# Mutating a nanobody against a VapC family toxin

The target is a type II toxin-antitoxin system VapC family toxin from Brevundimonas: MTGYVIDASVFIAGLVEEDQTQTARALLIDAEVSGAVAPGHVLLEVMNGLLMKERRGFIDRAYREEALNRFLGYGLRLDTARQPGAAHRRTMDLADRHGLTVYDAAYLELAQREGLVLGSLDKALRRAALALGVDIAPR

The starting binder is a nanobody (VHH) of 113 residues: DVQLVESGGGLVQPGGSLRLSCAASESILNFFFMAWYRQGPGEQRELVAVIFGDGSTFYADSVKGRFTISRDNAKNMVYLLMSNLRPEDTAVYYCNRSKNAPWGQGTQVTVSS

Predicted structure:
């Protein structure tokens, strides 16, 4: 299987200018071509990340709205049809083991279950992925 | 759905130039990026060039230095300037905002003596 599980950190870096923007964008291009998937809650995390960027003065309201529209236009498949039970237990176990929120662990569970590369700029999530033998991007 | 109309293709000799145009039915500022793809005879569709909302660009290695993607936000147009064309550039060229979005008809580029 090819493709990436992409977390909110990559989307935010691709949408709001910062040091890792070009790296995030390169990953997002690769993921658009090969396949991009995320847990369903990624939308709320991106919305919150953009809201916080505005509140902290990094972007204004107009930019926030444009960035959200751009995110919604990205070719992302959402993993919203997970069966209750096994996937949820795995997510909790991963969160426990690696000191992650269940929201972050859901990205890791999806990447492991589907045999996909985890795309993330979050240090804790990347560390957890490497400990599990889940490939990460960017390297 | 966004409608995309490609144009500007044609027959050109090796070493020649063409400019392709892509007209979008809504603001291209609403897309994460716009891209050109191409599909040669008997080949799979491949990514050629990408432009982001802020103007930054990426190119496939096979076209880097020869092709230039650009945009006109006011007209909702994306362009592909192709220079120093080679026979292997012969393909139907498509623009799109995502490979999962509906494709336009494309525009044929034929590079032949």

Numbering runs sequentially along each chain, with no antibody scheme. The site is mostly helical, and it mixes hydrophobic and aromatic target residues (L15, L28, I29, V33, Y74) with charged ones (R25, E32, R70). The nanobody meets it with all three CDR loops and part of its framework. All structures and binding outcomes here are predictions, with no affinity measurements behind them.

Each variant is made from, and compared with, the current lead, meaning the best design so far.

## F52M

F52M, in CDR2, gives a poorer predicted binder than the starting design. The phenylalanine lies against target R25 and I29, whereas with methionine the nanobody cannot be placed reliably. A flexible chain may be a poor substitute for a flat ring here.

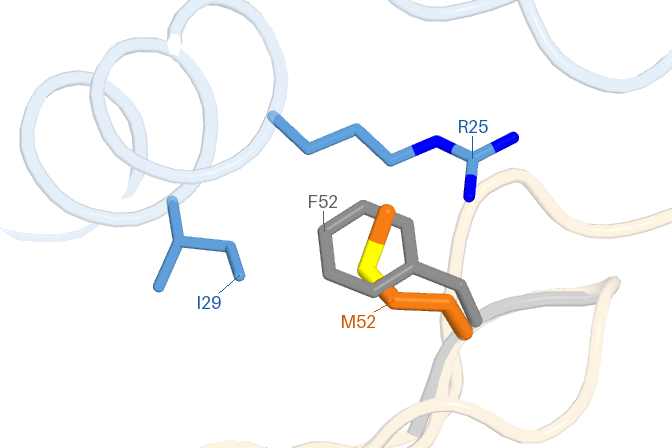
F52M beside target R25 and I29, with the old side chain gray, the new one orange and target residues blue. Only one of the repeated predictions is pictured each time, with dashes for its possible hydrogen bonds; the text follows the consensus of the predictions, so the two can differ.

## S56V

S56V, also in CDR2, is predicted to stabilize the complex. Serine only grazes target Q22 and R25, while valine settles against Q22, plausibly because its branched hydrocarbon covers more of the glutamine. This variant becomes the current lead.

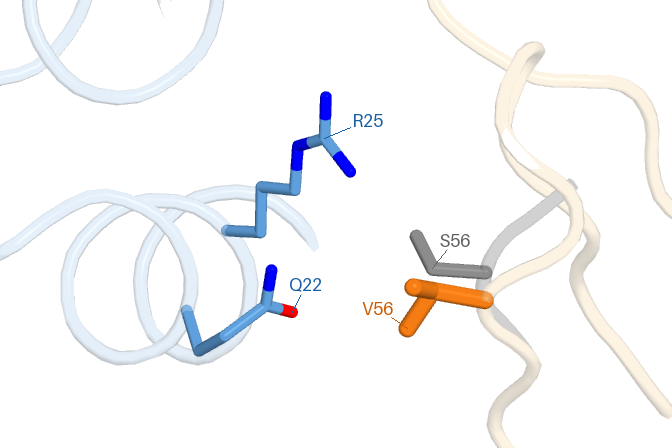
S56V with target Q22 and R25.

## G53S

The CDR2 mutation G53S is predicted to be advantageous and is carried forward. Glycine has no persistent target contact, and serine just reaches target R70. So light a contact explains little; serine may also restrict the loop's flexibility.

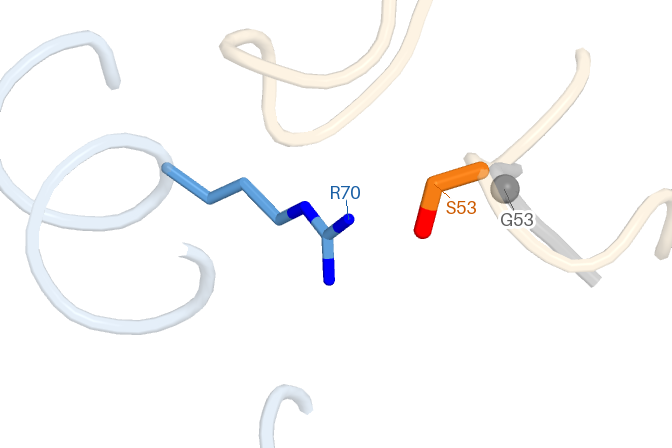
G53S with target R70.

## F33L

In CDR1, F33L is predicted to be severely damaging. The ring rests on target E32 and Y74, but leucine merely brushes target I29. Binder K99 gains contact with target V33, yet hydrogen bonds are lost from binder Y37 to target E32 and from K99 to that glutamate's backbone. The ring may support the surrounding polar network.

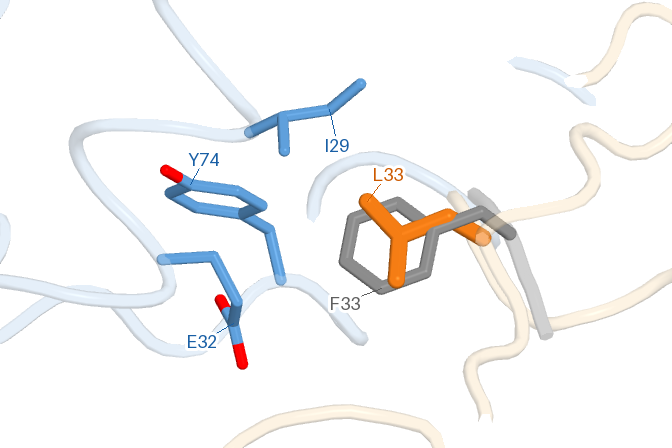
F33L with target I29, E32 and Y74.

## D54S

The CDR2 variant D54S is a poorer predicted binder. Aspartate forms a salt bridge with target R25, despite lying near the like charge of target E17. Serine offers R25 a neutral hydrogen bond, and binder N100 gains one to the target G75 backbone. The charge pair seems worth more than these bonds and the relief of repulsion.

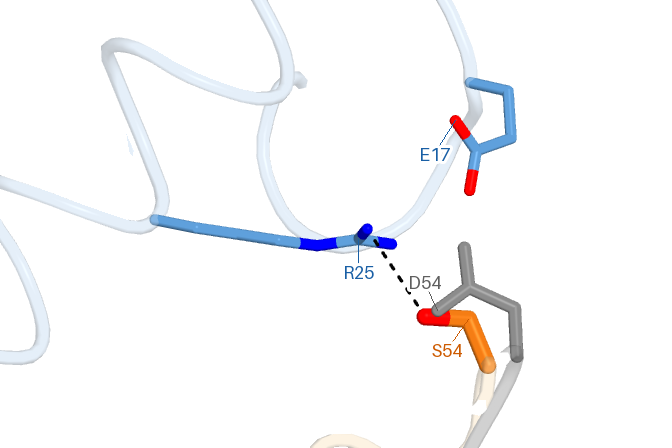
D54S with target E17 and R25.

## K99D

K99D reverses a charge in CDR3 and is predicted to destabilize the complex. Lysine lies along target E32 and hydrogen-bonds to the backbone of target E32 and V33. Aspartate instead meets target G73, through packing and a bond between backbones. Other contacts shift too, with binder Y37 replacing L47 against target V33, which suggests that lysine helps set the nanobody's position.

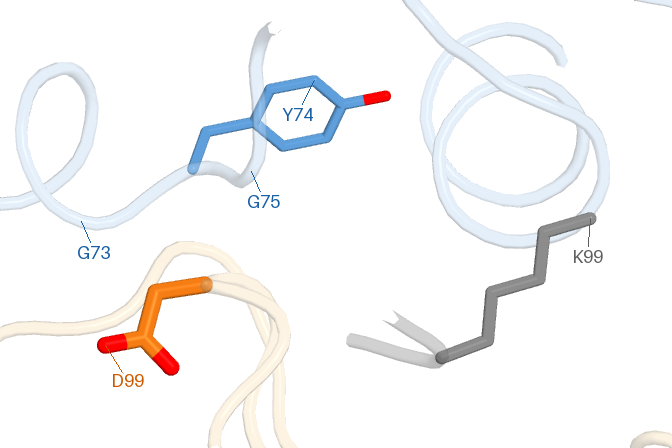
K99D with target G73, Y74 and G75, the old binder overlaid on the new pose.

## L29I

L29I, in CDR1, is predicted to be tolerated, with no gain, so the current lead stands. Both residues hydrogen-bond to target R70 through their own backbone, an interaction that need not depend on side-chain branching.

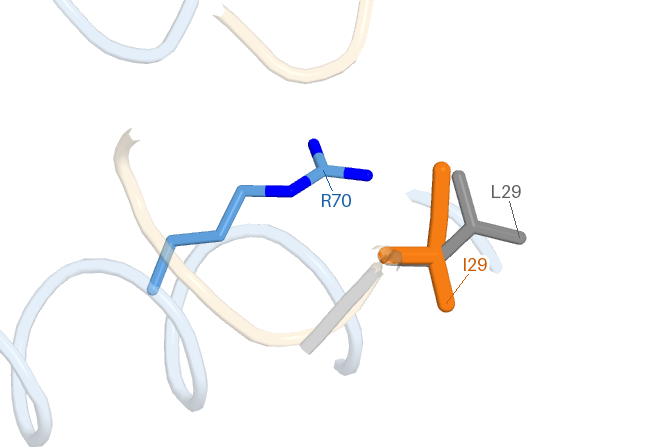
L29I with target R70.

## V50W and F58R

Together, the CDR2 mutations V50W and F58R make a far poorer predicted binder. Tryptophan keeps valine's contact with target I29. Phenylalanine's packing against target A26 and I29 gives way to glancing arginine contacts with these and target D30, and binder Y37 loses its bond to target E32. Crowding or lost hydrophobic contact could be responsible; neither mutation is tested alone.

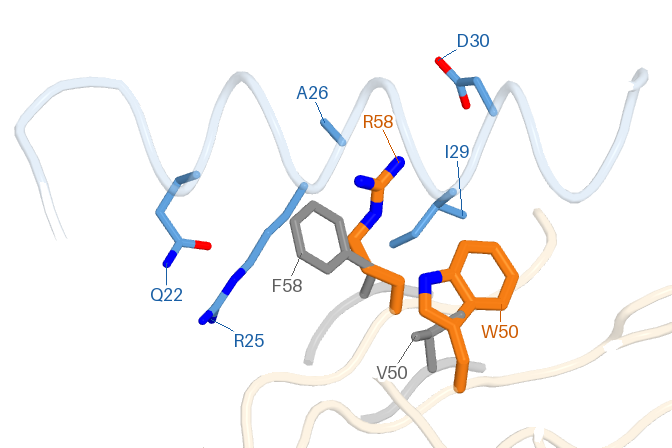
V50W and F58R with target Q22, R25, A26, I29 and D30.

## F31L

F31L, in CDR1, is predicted to be damaging. Either side chain only skims target R70, so direct contacts do not explain the result. The bond from binder Y37 to target E32 disappears, hinting at an indirect effect.

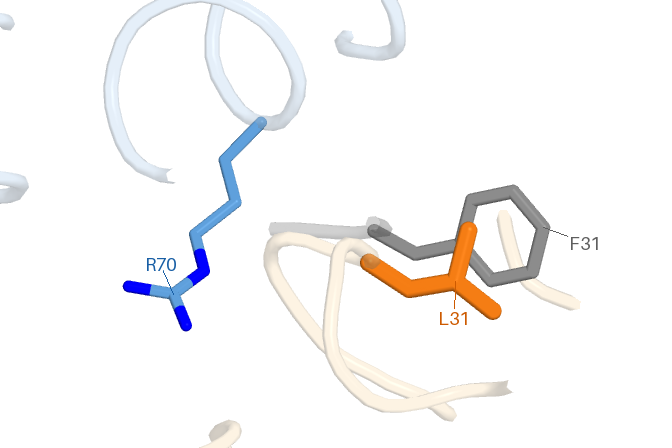
F31L with target R70.

## F58E

In CDR2, F58E is predicted to destabilize the complex greatly. Glutamate still meets target I29 but loses target A26, and binder Y37 again loses its bond to target E32. A carboxylate is costly to strip of water, and this nonpolar patch probably offers little in return.

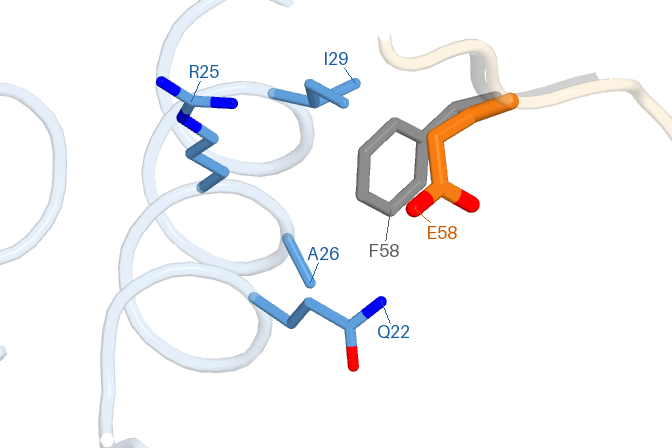
F58E with target Q22, R25, A26 and I29.

## R97Y

The CDR3 mutation R97Y leaves predicted binding about the same and is not kept. Arginine and tyrosine alike make only marginal contact with target G73, which may be why such different chemistry matters so little.

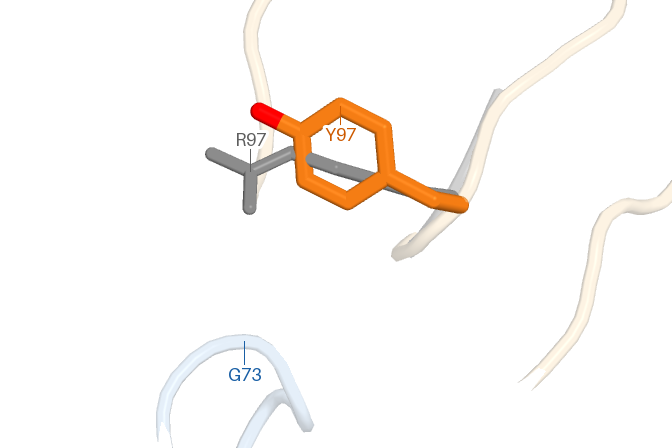
R97Y with target G73.

## F52W and S98N

Pairing F52W in CDR2 with S98N in CDR3 yields a better predicted binder, which becomes the current lead. The larger tryptophan ring retains target R25 and I29 and also reaches target L28. Serine sits loosely near target E32, G73 and G75, whereas asparagine hydrogen-bonds to the G73 backbone and rests against target Y74.

Binder S53 also closes onto target R70, and binder N100 bonds to the target G75 backbone. Both mutations add plausible contacts, so the credit cannot be assigned to either.

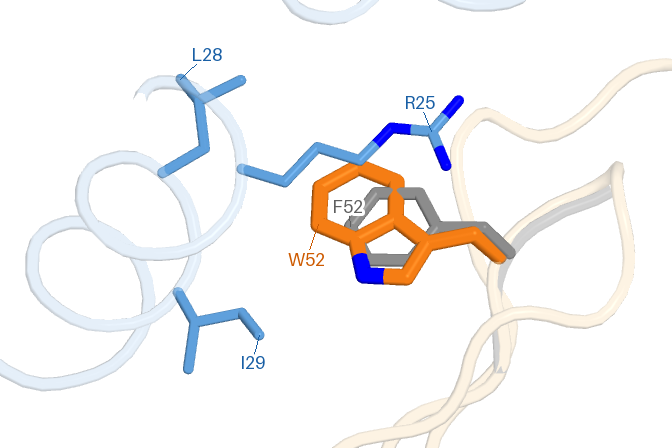
F52W with target R25, L28 and I29.

## F33L and K99R

F33L in CDR1 with K99R in CDR3 is predicted to be damaging. Leucine keeps target Y74 but loses target E32. Arginine adds contact with target S34 and G35 while giving up the bond to the E32 backbone. Binder R97 replaces N98 in bonding to target G73, and binder N100 loses its bond to target G75. The earlier F33L result makes leucine a suspect, though this pair cannot establish that.

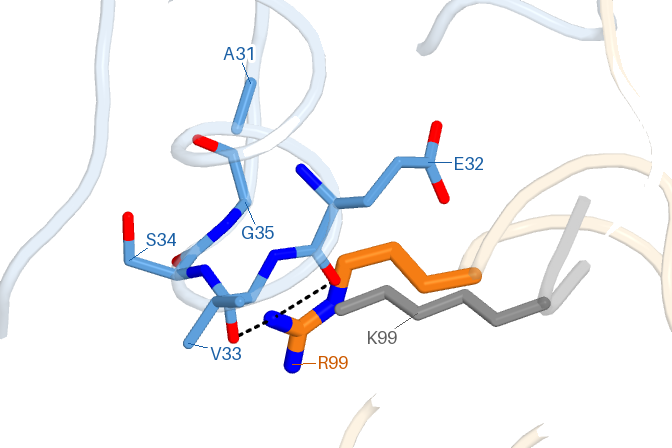
K99R with target A31, E32, V33, S34 and G35.

## K99R

Alone, K99R is predicted to be tolerated, and the current lead is unchanged. Arginine loses lysine's bonds to the backbone of target E32 and V33, but still lies along E32 and bonds to it through its own backbone. A long, positive side chain seems sufficient, which points to F33L as the liability in the preceding pair.

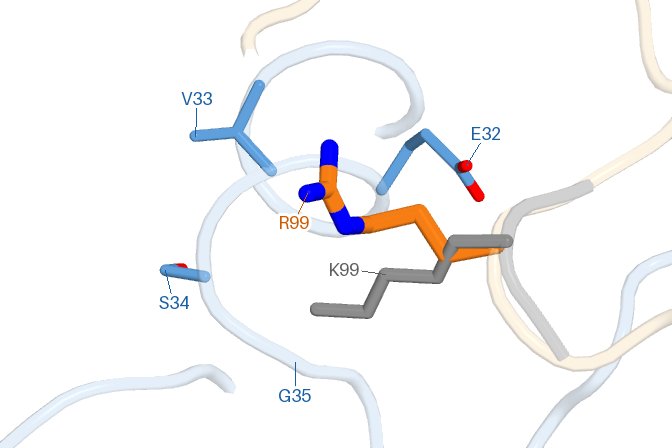
K99R with target E32, V33, S34 and G35.

## V56D

V56D, in CDR2, is neither a better nor a poorer predicted binder, so valine stays. In the current lead, valine only grazes target Q22 and R25. Aspartate adds a hydrogen bond to Q22 and a salt bridge to R25, but the cost of desolvating it, or of placing it near binder D54, may cancel the benefit.

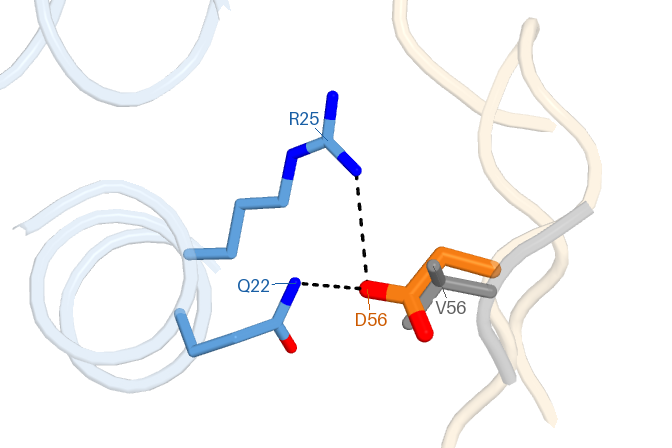
V56D with target Q22 and R25.

## L29W and W52K

Combining L29W in CDR1 with W52K in CDR2 is predicted to destabilize the complex severely. Beforehand, the leucine backbone bonds to target R70, and the tryptophan covers target R25, L28 and I29; afterwards, no dependable pose emerges. Replacing a ring with a positive charge beside R25 is a plausible cause, but added bulk at binder position 29 may contribute.

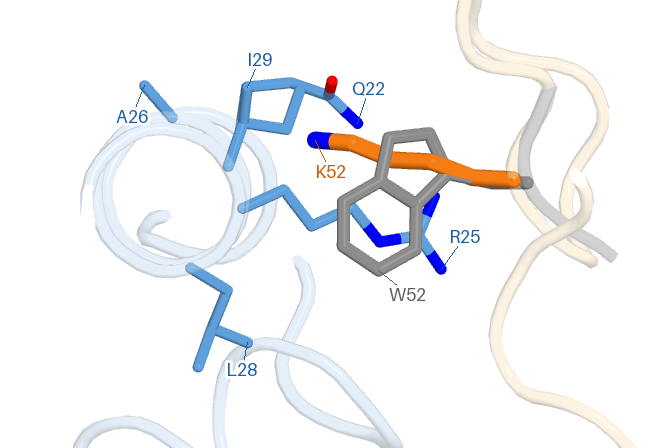
W52K with target Q22, R25, A26, L28 and I29, the variant overlaid on the earlier design's pose.

## L29Q and S53H

L29Q in CDR1 and S53H in CDR2 are together predicted to be tolerated, without improvement, and are not kept. Glutamine preserves the backbone bond to target R70. Histidine rests against R70 as serine does and adds hydrogen bonds to target R25 and R70. The contacts do not explain why these bring no net gain.

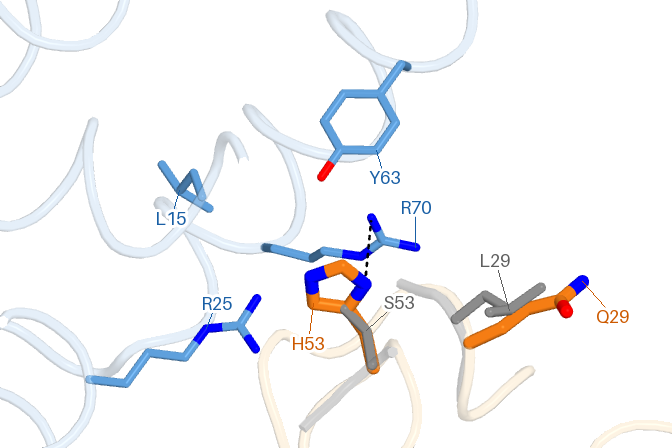
L29Q and S53H with target L15, R25, Y63 and R70.

## The final design

The best design carries F52W, G53S, S56V and S98N. It is a far better predicted binder than the start, with a confidently modelled interface.

Its sequence is: DVQLVESGGGLVQPGGSLRLSCAASESILNFFFMAWYRQGPGEQRELVAVIWSDGVTFYADSVKGRFTISRDNAKNMVYLLMSNLRPEDTAVYYCNRNKNAPWGQGTQVTVSS

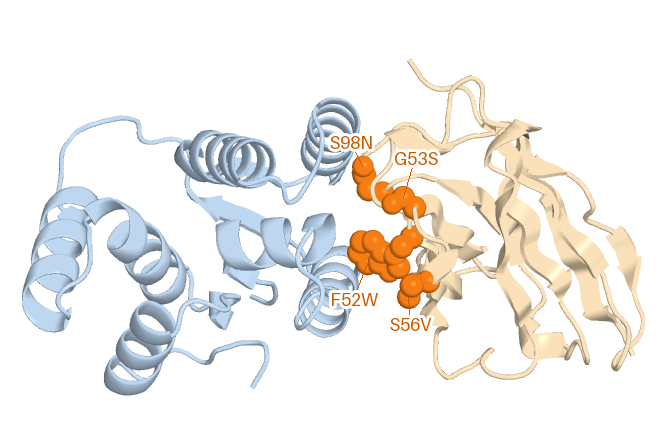
The final complex, with the target pale blue, the binder pale orange and side chains that differ from the start as orange spheres.

## What this target wants from a binder

The predictions favor aromatic side chains over the target's helices. Binder F33 covers target E32 and Y74, W52 spans target R25, L28 and I29, and F58 also meets I29. Binder F32, never mutated, lies against target G14, L15, L28, R70 and Y74. From the framework, Y37 bonds to target E32 and L47 contacts target V33.

Around this core, they favor an acidic residue at binder position 54 for target R25 and a long, basic one at 99 for target E32. In the binder, serine is preferred to glycine at 53, and valine or aspartate serves at 56. Asparagine at 98, tested only alongside W52, reaches the target backbone. Binder positions 29 and 97 accept some variation.

The predictions argue against replacing the binder's rings at 31, 33 or 52 with nonaromatic chains, putting charge at 58, neutralizing 54 or reversing the charge at 99. Extra hydrogen bonds or salt bridges do not by themselves ensure a better predicted binder.